Researcher: A tryptophan sits among the aromatic residues of the binding site on our target, a fungal FK506-binding protein 2. The binder is a nanobody, numbered sequentially along its chain.

Target: MRVPIITTLLTLALTGLSQAASLGVETTHGVECNRKTTKGDTVKMHYRGTLAEDGSQFDASYDRGTPFKFKLGAGRVIKGWDEGLLDMCVGEKRTLTIPPEYGYGDRGIGPIPGGATLIFQTELLEIEGVPKDEL

Starting nanobody: QVQLQESGGGLVQAGGSLRLSCAASGTISSDSQQGWYRQAPGKEREFVAAITSSGTTHYADSVKGRFTISRDNAKNTVYLQMNSLKPEDTAVYYCAVFSLISSSTLALPYWGQGTQVTVSS

Co-folded model of the target and the binder:
């Protein structure tokens, strides 16, 4: 009875503790605007990505000097970005805390280990095709 | 579509050095990284090193201080200089291209065919 009970309790506790963590979205520089991002927008973003565990940087568009352009809400980026960058004003900055379920999961990729929580500092530079007077 | 060709693998004694090359054909986006993975017999493929388009490098802890990744943009080629090699470095080394922002479709690296590195004791 000792081994089966211990194994069952450990397995259930571990699986229960792995329930979906929520995406963290914090506005770090707010902007009032008339036009906020929505699904289908093509946006240009600056970002800095770090691992929550040790603060190490794995990527930054600032180091390239070129914003990253993508279609929002279209599955072109990790889930944490597609959900965390909606309803955002041009010039707004957000810090996203992306649990692995919203990022690269248990497998990881490159320098991002499996199970990693990601921290992204983001800045919306442009919604493509939207004139300045409509922002 | 990117195609990757590795070269430079071989047999070397412990303490020795090898330089792997990965020539890329096709277009690599500026938000992509190039790097190396390795797979030892009976083990899962593991990350070794990566270089960003801006030249920032990343290394697995097991190779820091011994391996150096670099890029020659004129040749569209990434290099892995492996020094102070140990028998534990024996593996098939795969060149890879991947993105750390793009969707799960790009979460799967583009792979080369691999090159064998064998470090004898």
């Amino acid at each position: 009875m000792r081994v089966p009970i211990i194994t069952t309790l450990l397995t259930l506790a571990l699986t229960g503790l792995s329930q979906a963590a929520s995406l963290g979205v914090e506005t770090t520089h707010g902007v009032e605007c008339n036009r906020k991002t929505t699904k289908g927008d093509t946006v240009k973003m600056h970002y800095r990505g770090t691992l929550a565990e040790d603060g190490s940087q794995f990527d930054a568009s600032y180091d390239r000097g070129t914003p990253f352009k993508f279609k929002l809400g279209a599955g072109r980026v990790i889930k944490g970005w597609d959900e965390g960058l909606l309803d955002m004003c041009v010039g707004e900055k957000r810090t996203l805390t992306i649990p692995p379920e919203y990022g690269y999961g248990d497998r990881g990729i490159g320098p991002i280990p499996g199970g990693a929580t990601l921290i992204f500092q983001t800045e919306l530079l442009e919604i493509e095709g939207v004139p300045k007077d409509e922002l | 579509q990117v195609q990757l060709q590795e070269s430079g693998g071989g047999l070397v004694q412990a303490g020795g050095s090898l330089r792997l090359s990965c020539a890329a054909s096709g277009t690599i986006s500026s938000d992509s990284q190039q790097g190396w993975y390795r797979q030892a017999p009976g083990k899962e493929r593991e990350f070794v090193a990566a270089i960003t388009s801006s030249g920032t490098t990343h290394y697995a802890d097991s190779v820091k201080g011994r391996f150096t990744i670099s890029r020659d943009n004129a040749k569209n080629t990434v290099y892995l200089q492996m020094n102070s090699l140990k028998p534990e470095d024996t593996a098939v080394y795969y060149c890879a291209v991947f993105s750390l922002i793009s969707s799960s479709t790009l979460a799967l690296p583009y792979w080369g065919q691999g090159t064998q590195v064998t470090v004898s004791s």

Modeller: That tryptophan is W81, which lines a pocket with target Y47, F68 and F120. The nanobody's CDR3 reaches inside and hydrogen-bonds to target Y104. All structures here are computed, and each outcome reflects a prediction model's assessment of the interface rather than a measurement. Each round builds on the best design so far, the template.

Researcher: We begin with L100P+I101L in CDR3. L100 touches target F58, I109, P111 and I112, while I101 fills the pocket and touches V77. Both backbones bond to target Y104.

Modeller: The pair ranks far better and becomes the template. P100 rests on target F58 and D59, without the Y104 bond. L101 gives up V77 but keeps the aromatic contacts and its backbone bonds to target I78 and Y104. Proline may stiffen the loop and leucine may fit better, but their contributions can't be separated.

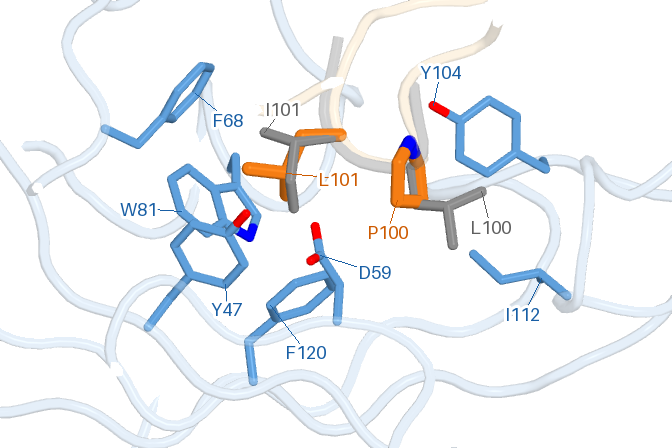
L100P+I101L near target Y47, D59, F68, W81 and Y104, with old side chains gray, new ones orange and target residues blue. These views use one predicted model apiece and draw its polar contacts as dashes; only those that persist from model to model count as bonds in the text.

Researcher: What about L101T, replacing the leucine that lies against those aromatic rings?

Modeller: It comes out far behind in the prediction, with no reliable pose. Threonine is shorter and partly polar, so it probably underfills this greasy pocket.

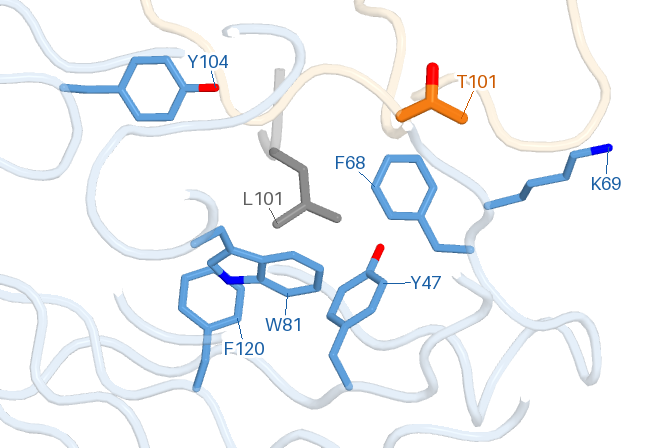
L101T laid onto the template's pose, with target Y47, F68, W81 and F120.

Researcher: Next is D31W+F98M. D31 in CDR1 touches target F68, and F98 in CDR3 lies against the target's I109, G110 and P111.

Modeller: The calculation strongly disfavors it and cannot place the nanobody with confidence. Tryptophan may crowd the rim, or methionine may be a poor substitute for a flat ring. Either mutation could be responsible.

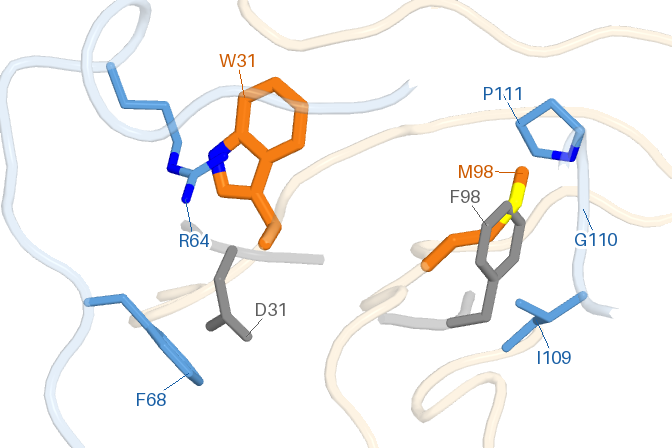
D31W+F98M with target R64, F68, I109, G110 and P111.

Researcher: And S102R? This CDR3 serine bonds to target Y104 through its backbone.

Modeller: That outperforms the template in silico and is carried forward. R102 keeps the bond and reaches target F68. Binder S104 gains contact with target Y104, while binder S103 loses a bond to target G75. Arginine's long side chain plausibly helps by covering F68.

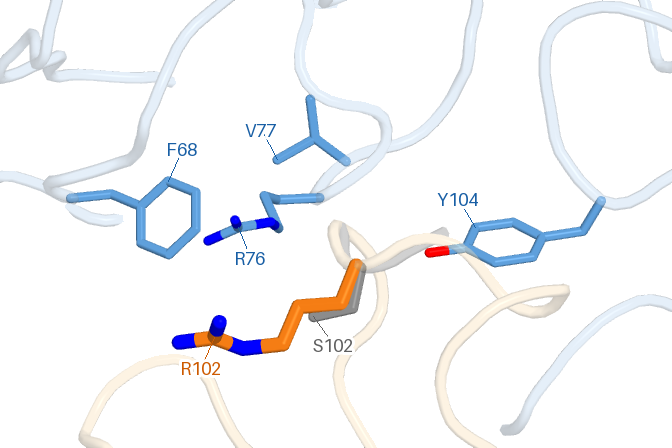
S102R with target F68, R76, V77 and Y104.

Researcher: Then R102P, which replaces the arginine that touches F68 and bonds to Y104?

Modeller: It ranks far lower. P102 touches target Y47, F68, V77 and W81, but its bond to Y104 disappears, as do the backbone bonds from binder S99 to Y104 and from L101 to target I78. Proline has no backbone NH and restricts the chain, so it probably distorts this bonding network more than the added packing can repay.

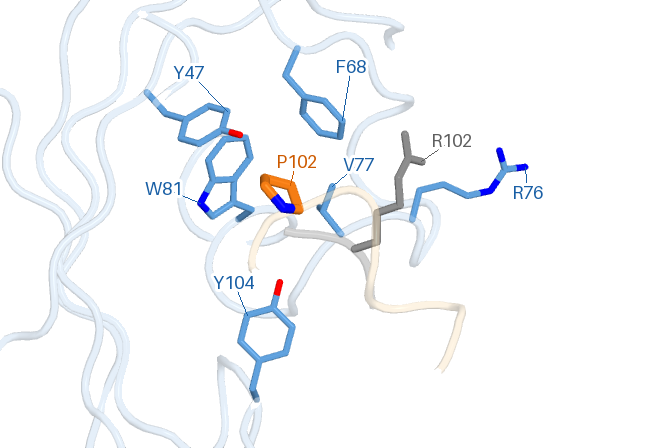
R102P with target Y47, F68, V77, W81 and Y104.

Researcher: How does S53R+P109L fare? S53 in CDR2 grazes target R64, and the binder's P109 in CDR3 grazes the target's I109.

Modeller: It ranks about level, so the template stays. R53 lies against R64, while L109 finds no lasting contact. Binder A107 picks up target I109 and S103 regains its bond to G75, but R102 leaves F68. These gains and losses may cancel.

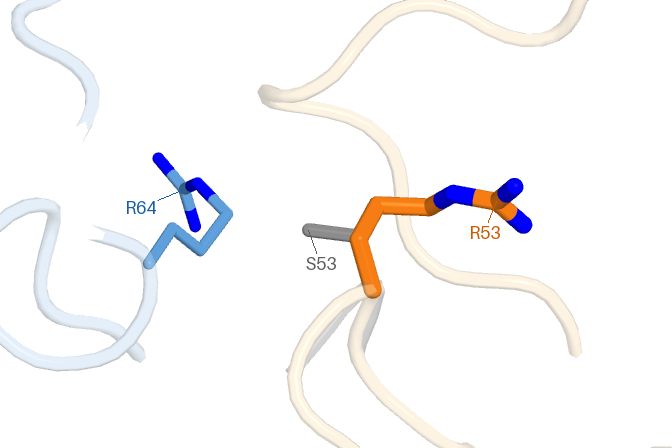
S53R with target R64.

Researcher: Now S99R in CDR3, where the serine's backbone bonds to target Y104.

Modeller: This underperforms badly in silico. R99 makes no consistent target contact, binder P100 comes off target F58 and D59, and binder S54 comes off target R64. The large side chain may push the loop out of shape.

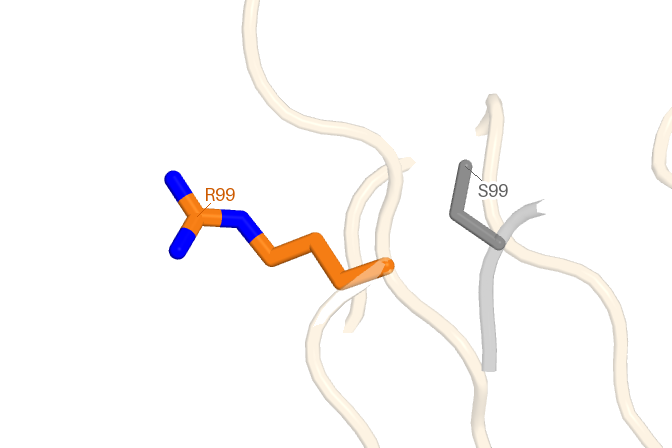
S99R, with the template laid onto the new pose and no target residue close enough to draw.

Researcher: What does F98D do? The phenylalanine covers the target loop from I109 to P111.

Modeller: It ranks far worse, and no convincing pose emerges. Aspartate puts a short, charged group against a nonpolar patch, which likely sacrifices packing and makes burial costly.

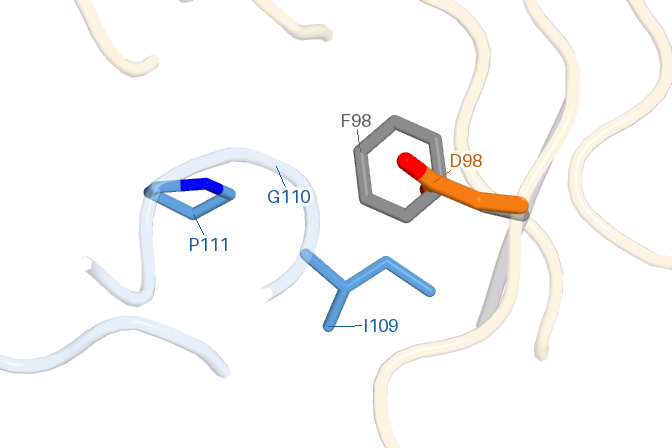
F98D with target I109, G110 and P111.

Researcher: Back in the pocket, L101S replaces the leucine touching target Y47, F68, W81 and F120.

Modeller: The variant comes out well behind, without a dependable pose. Like threonine, serine presumably leaves empty space and offers a hydroxyl where the rings suit hydrocarbon.

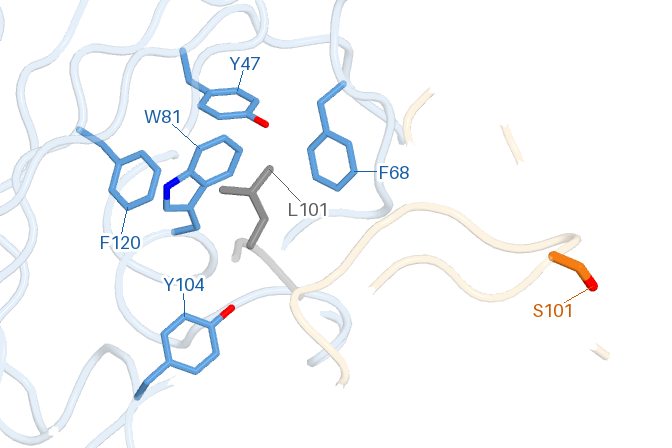
L101S laid onto the template's pose, with target Y47, F68, W81 and F120.

Researcher: And L108N, at a CDR3 leucine with no persistent target contact?

Modeller: The calculation favors it, making it the new template. N108 only brushes target Y104 and I109, while binder S103 loses contact with target V77 and binder S104 loosens from target Y104. The contacts don't explain the gain, though asparagine may suit the loop's shape.

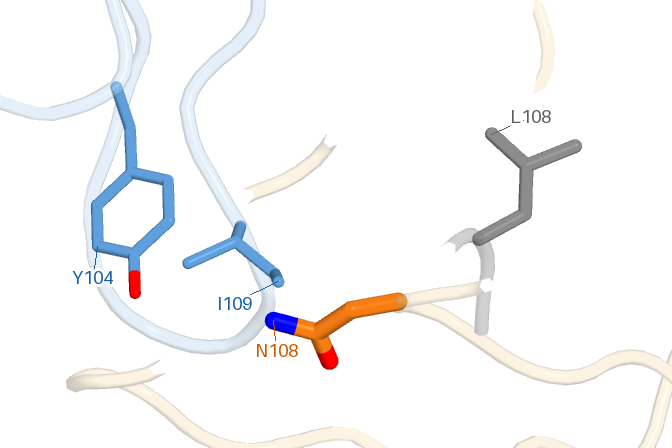
L108N with target Y104 and I109.

Researcher: Consider S53D+S99V. S53 is just within reach of target R64, and S99 has that backbone bond to Y104.

Modeller: Together they rank much lower, and the pose is uncertain. Aspartate might be expected to suit R64, but its own effect isn't isolated. Since S99R also falls far behind, a preference for small serine at 99 is a plausible cause.

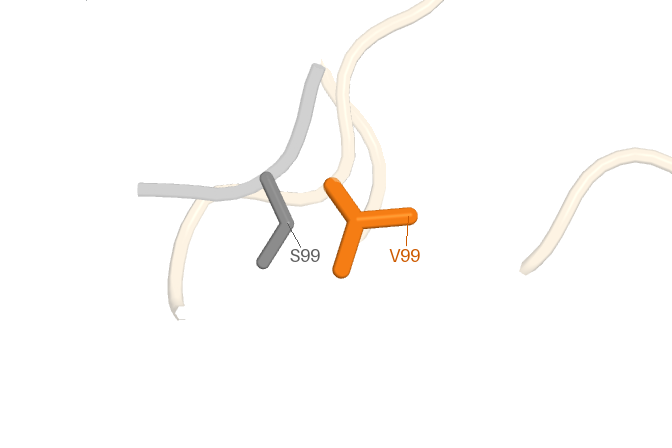
S99V, with no target residue close enough to draw.

Researcher: What about S104G? This CDR3 serine of the binder now only skims the target's Y104.

Modeller: It is heavily disfavored by the calculation. G104 has no stable target contact, but so small a loss hardly explains the drop. Glycine may make the loop too flexible.

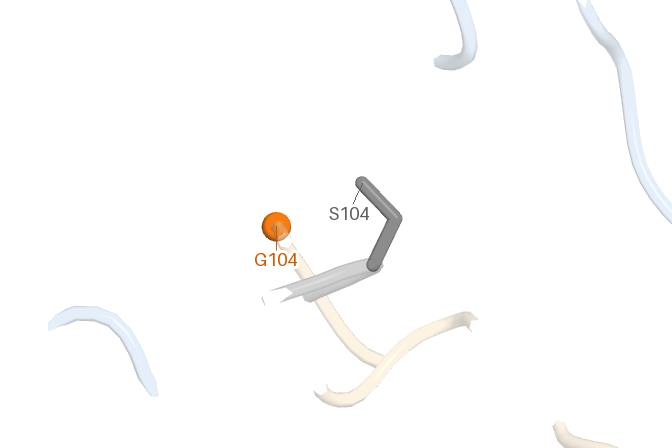
S104G, with no target residue close enough to draw.

Researcher: Then D31R, reversing the charge of the CDR1 residue that touches target F68?

Modeller: That ranks far below the template. R31 touches target R64 and F68, and N108 settles against target I109. However, binder S30 and S54 lose their contacts with R64, and R102 loses F68. A bulky residue may displace its neighbours here, as tryptophan might too, and arginine could also repel R64.

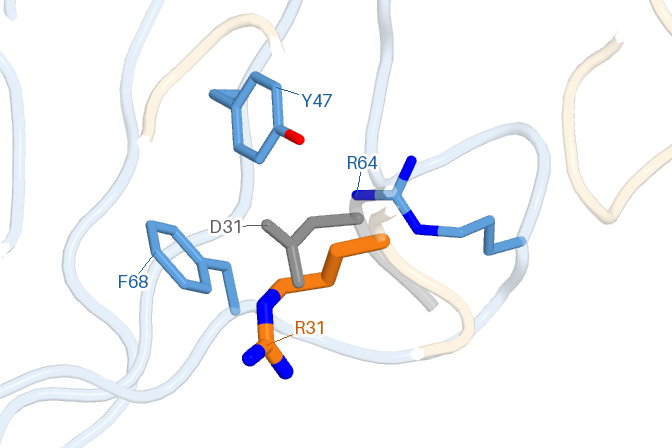
D31R with target Y47, R64 and F68.

Researcher: How about N108S, given the asparagine's light contact with target Y104 and I109?

Modeller: It comes out behind, and asparagine stays. S108 makes no regular contact. Binder S103 regains target G75 and V77, but P100 loses a backbone bond to target Y104 that it makes in this template. With leucine and serine both ranking lower, asparagine may offer a useful combination of length and polarity.

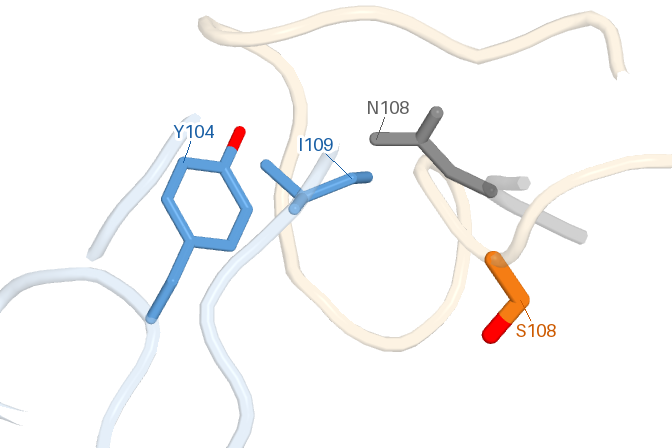
N108S with target Y104 and I109.

Researcher: And L101E, in place of the leucine enclosed by the target's aromatic rings?

Modeller: It underperforms by a wide margin, with no trustworthy pose. Glutamate has the reach, but burying its charge among those rings is probably costly.

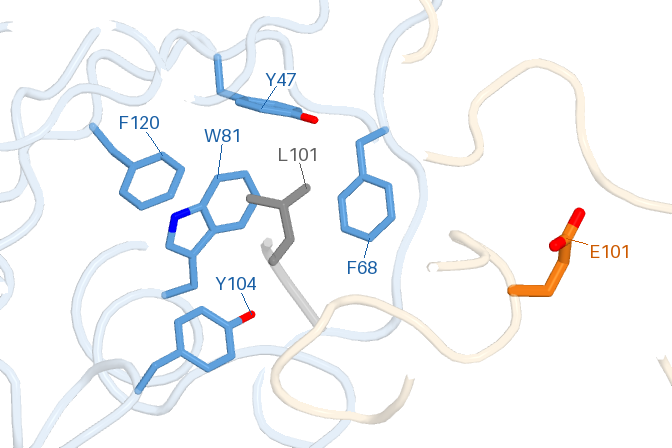
L101E laid onto the template's pose, with target Y47, F68, W81 and F120.

Researcher: What of L101D, at that same leucine beside target W81?

Modeller: It ranks far worse, again without a settled pose. Aspartate is close to leucine in shape, which suggests the pocket needs nonpolar character as well as fit.

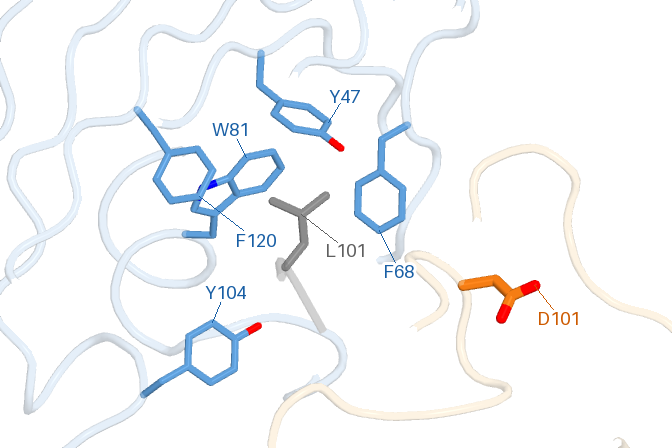
L101D laid onto the template's pose, with target Y47, F68, W81 and F120.

Researcher: Which design is best overall?

Modeller: The one carrying L100P+I101L+S102R+L108N. It ranks far above the start and has a confidently predicted interface.

Final nanobody: QVQLQESGGGLVQAGGSLRLSCAASGTISSDSQQGWYRQAPGKEREFVAAITSSGTTHYADSVKGRFTISRDNAKNTVYLQMNSLKPEDTAVYYCAVFSPLRSSTLANPYWGQGTQVTVSS

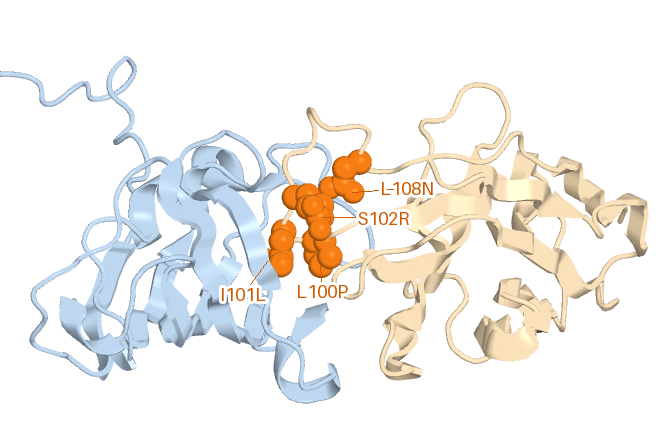
The final complex, target pale blue and binder pale orange, with side chains that differ from the start as orange spheres.

Researcher: So what does this target want from a binder?

Modeller: The predictions favor a hydrophobic side chain at binder 101, here leucine, among target Y47, F68, W81 and F120, and phenylalanine at 98 against target I109 to P111. The backbone from binder 99 to 102 should stay positioned to bond to target Y104 and I78. The favored loop has serine at 99 and 104, proline at 100 alongside L101, arginine at 102 and asparagine at 108.

Around it, binder D31 touches target F68, Q33 and H58 bond to the backbone of target F58, and framework Y37 and F47 meet the target's G110 loop, though only D31 among these is varied. The calculations argue against polar or acidic residues at 101, aspartate at 98, arginine at 31 or 99, proline at 102 and glycine at 104. Extra contacts appear to be worth little when they cost the loop its backbone hydrogen bonds.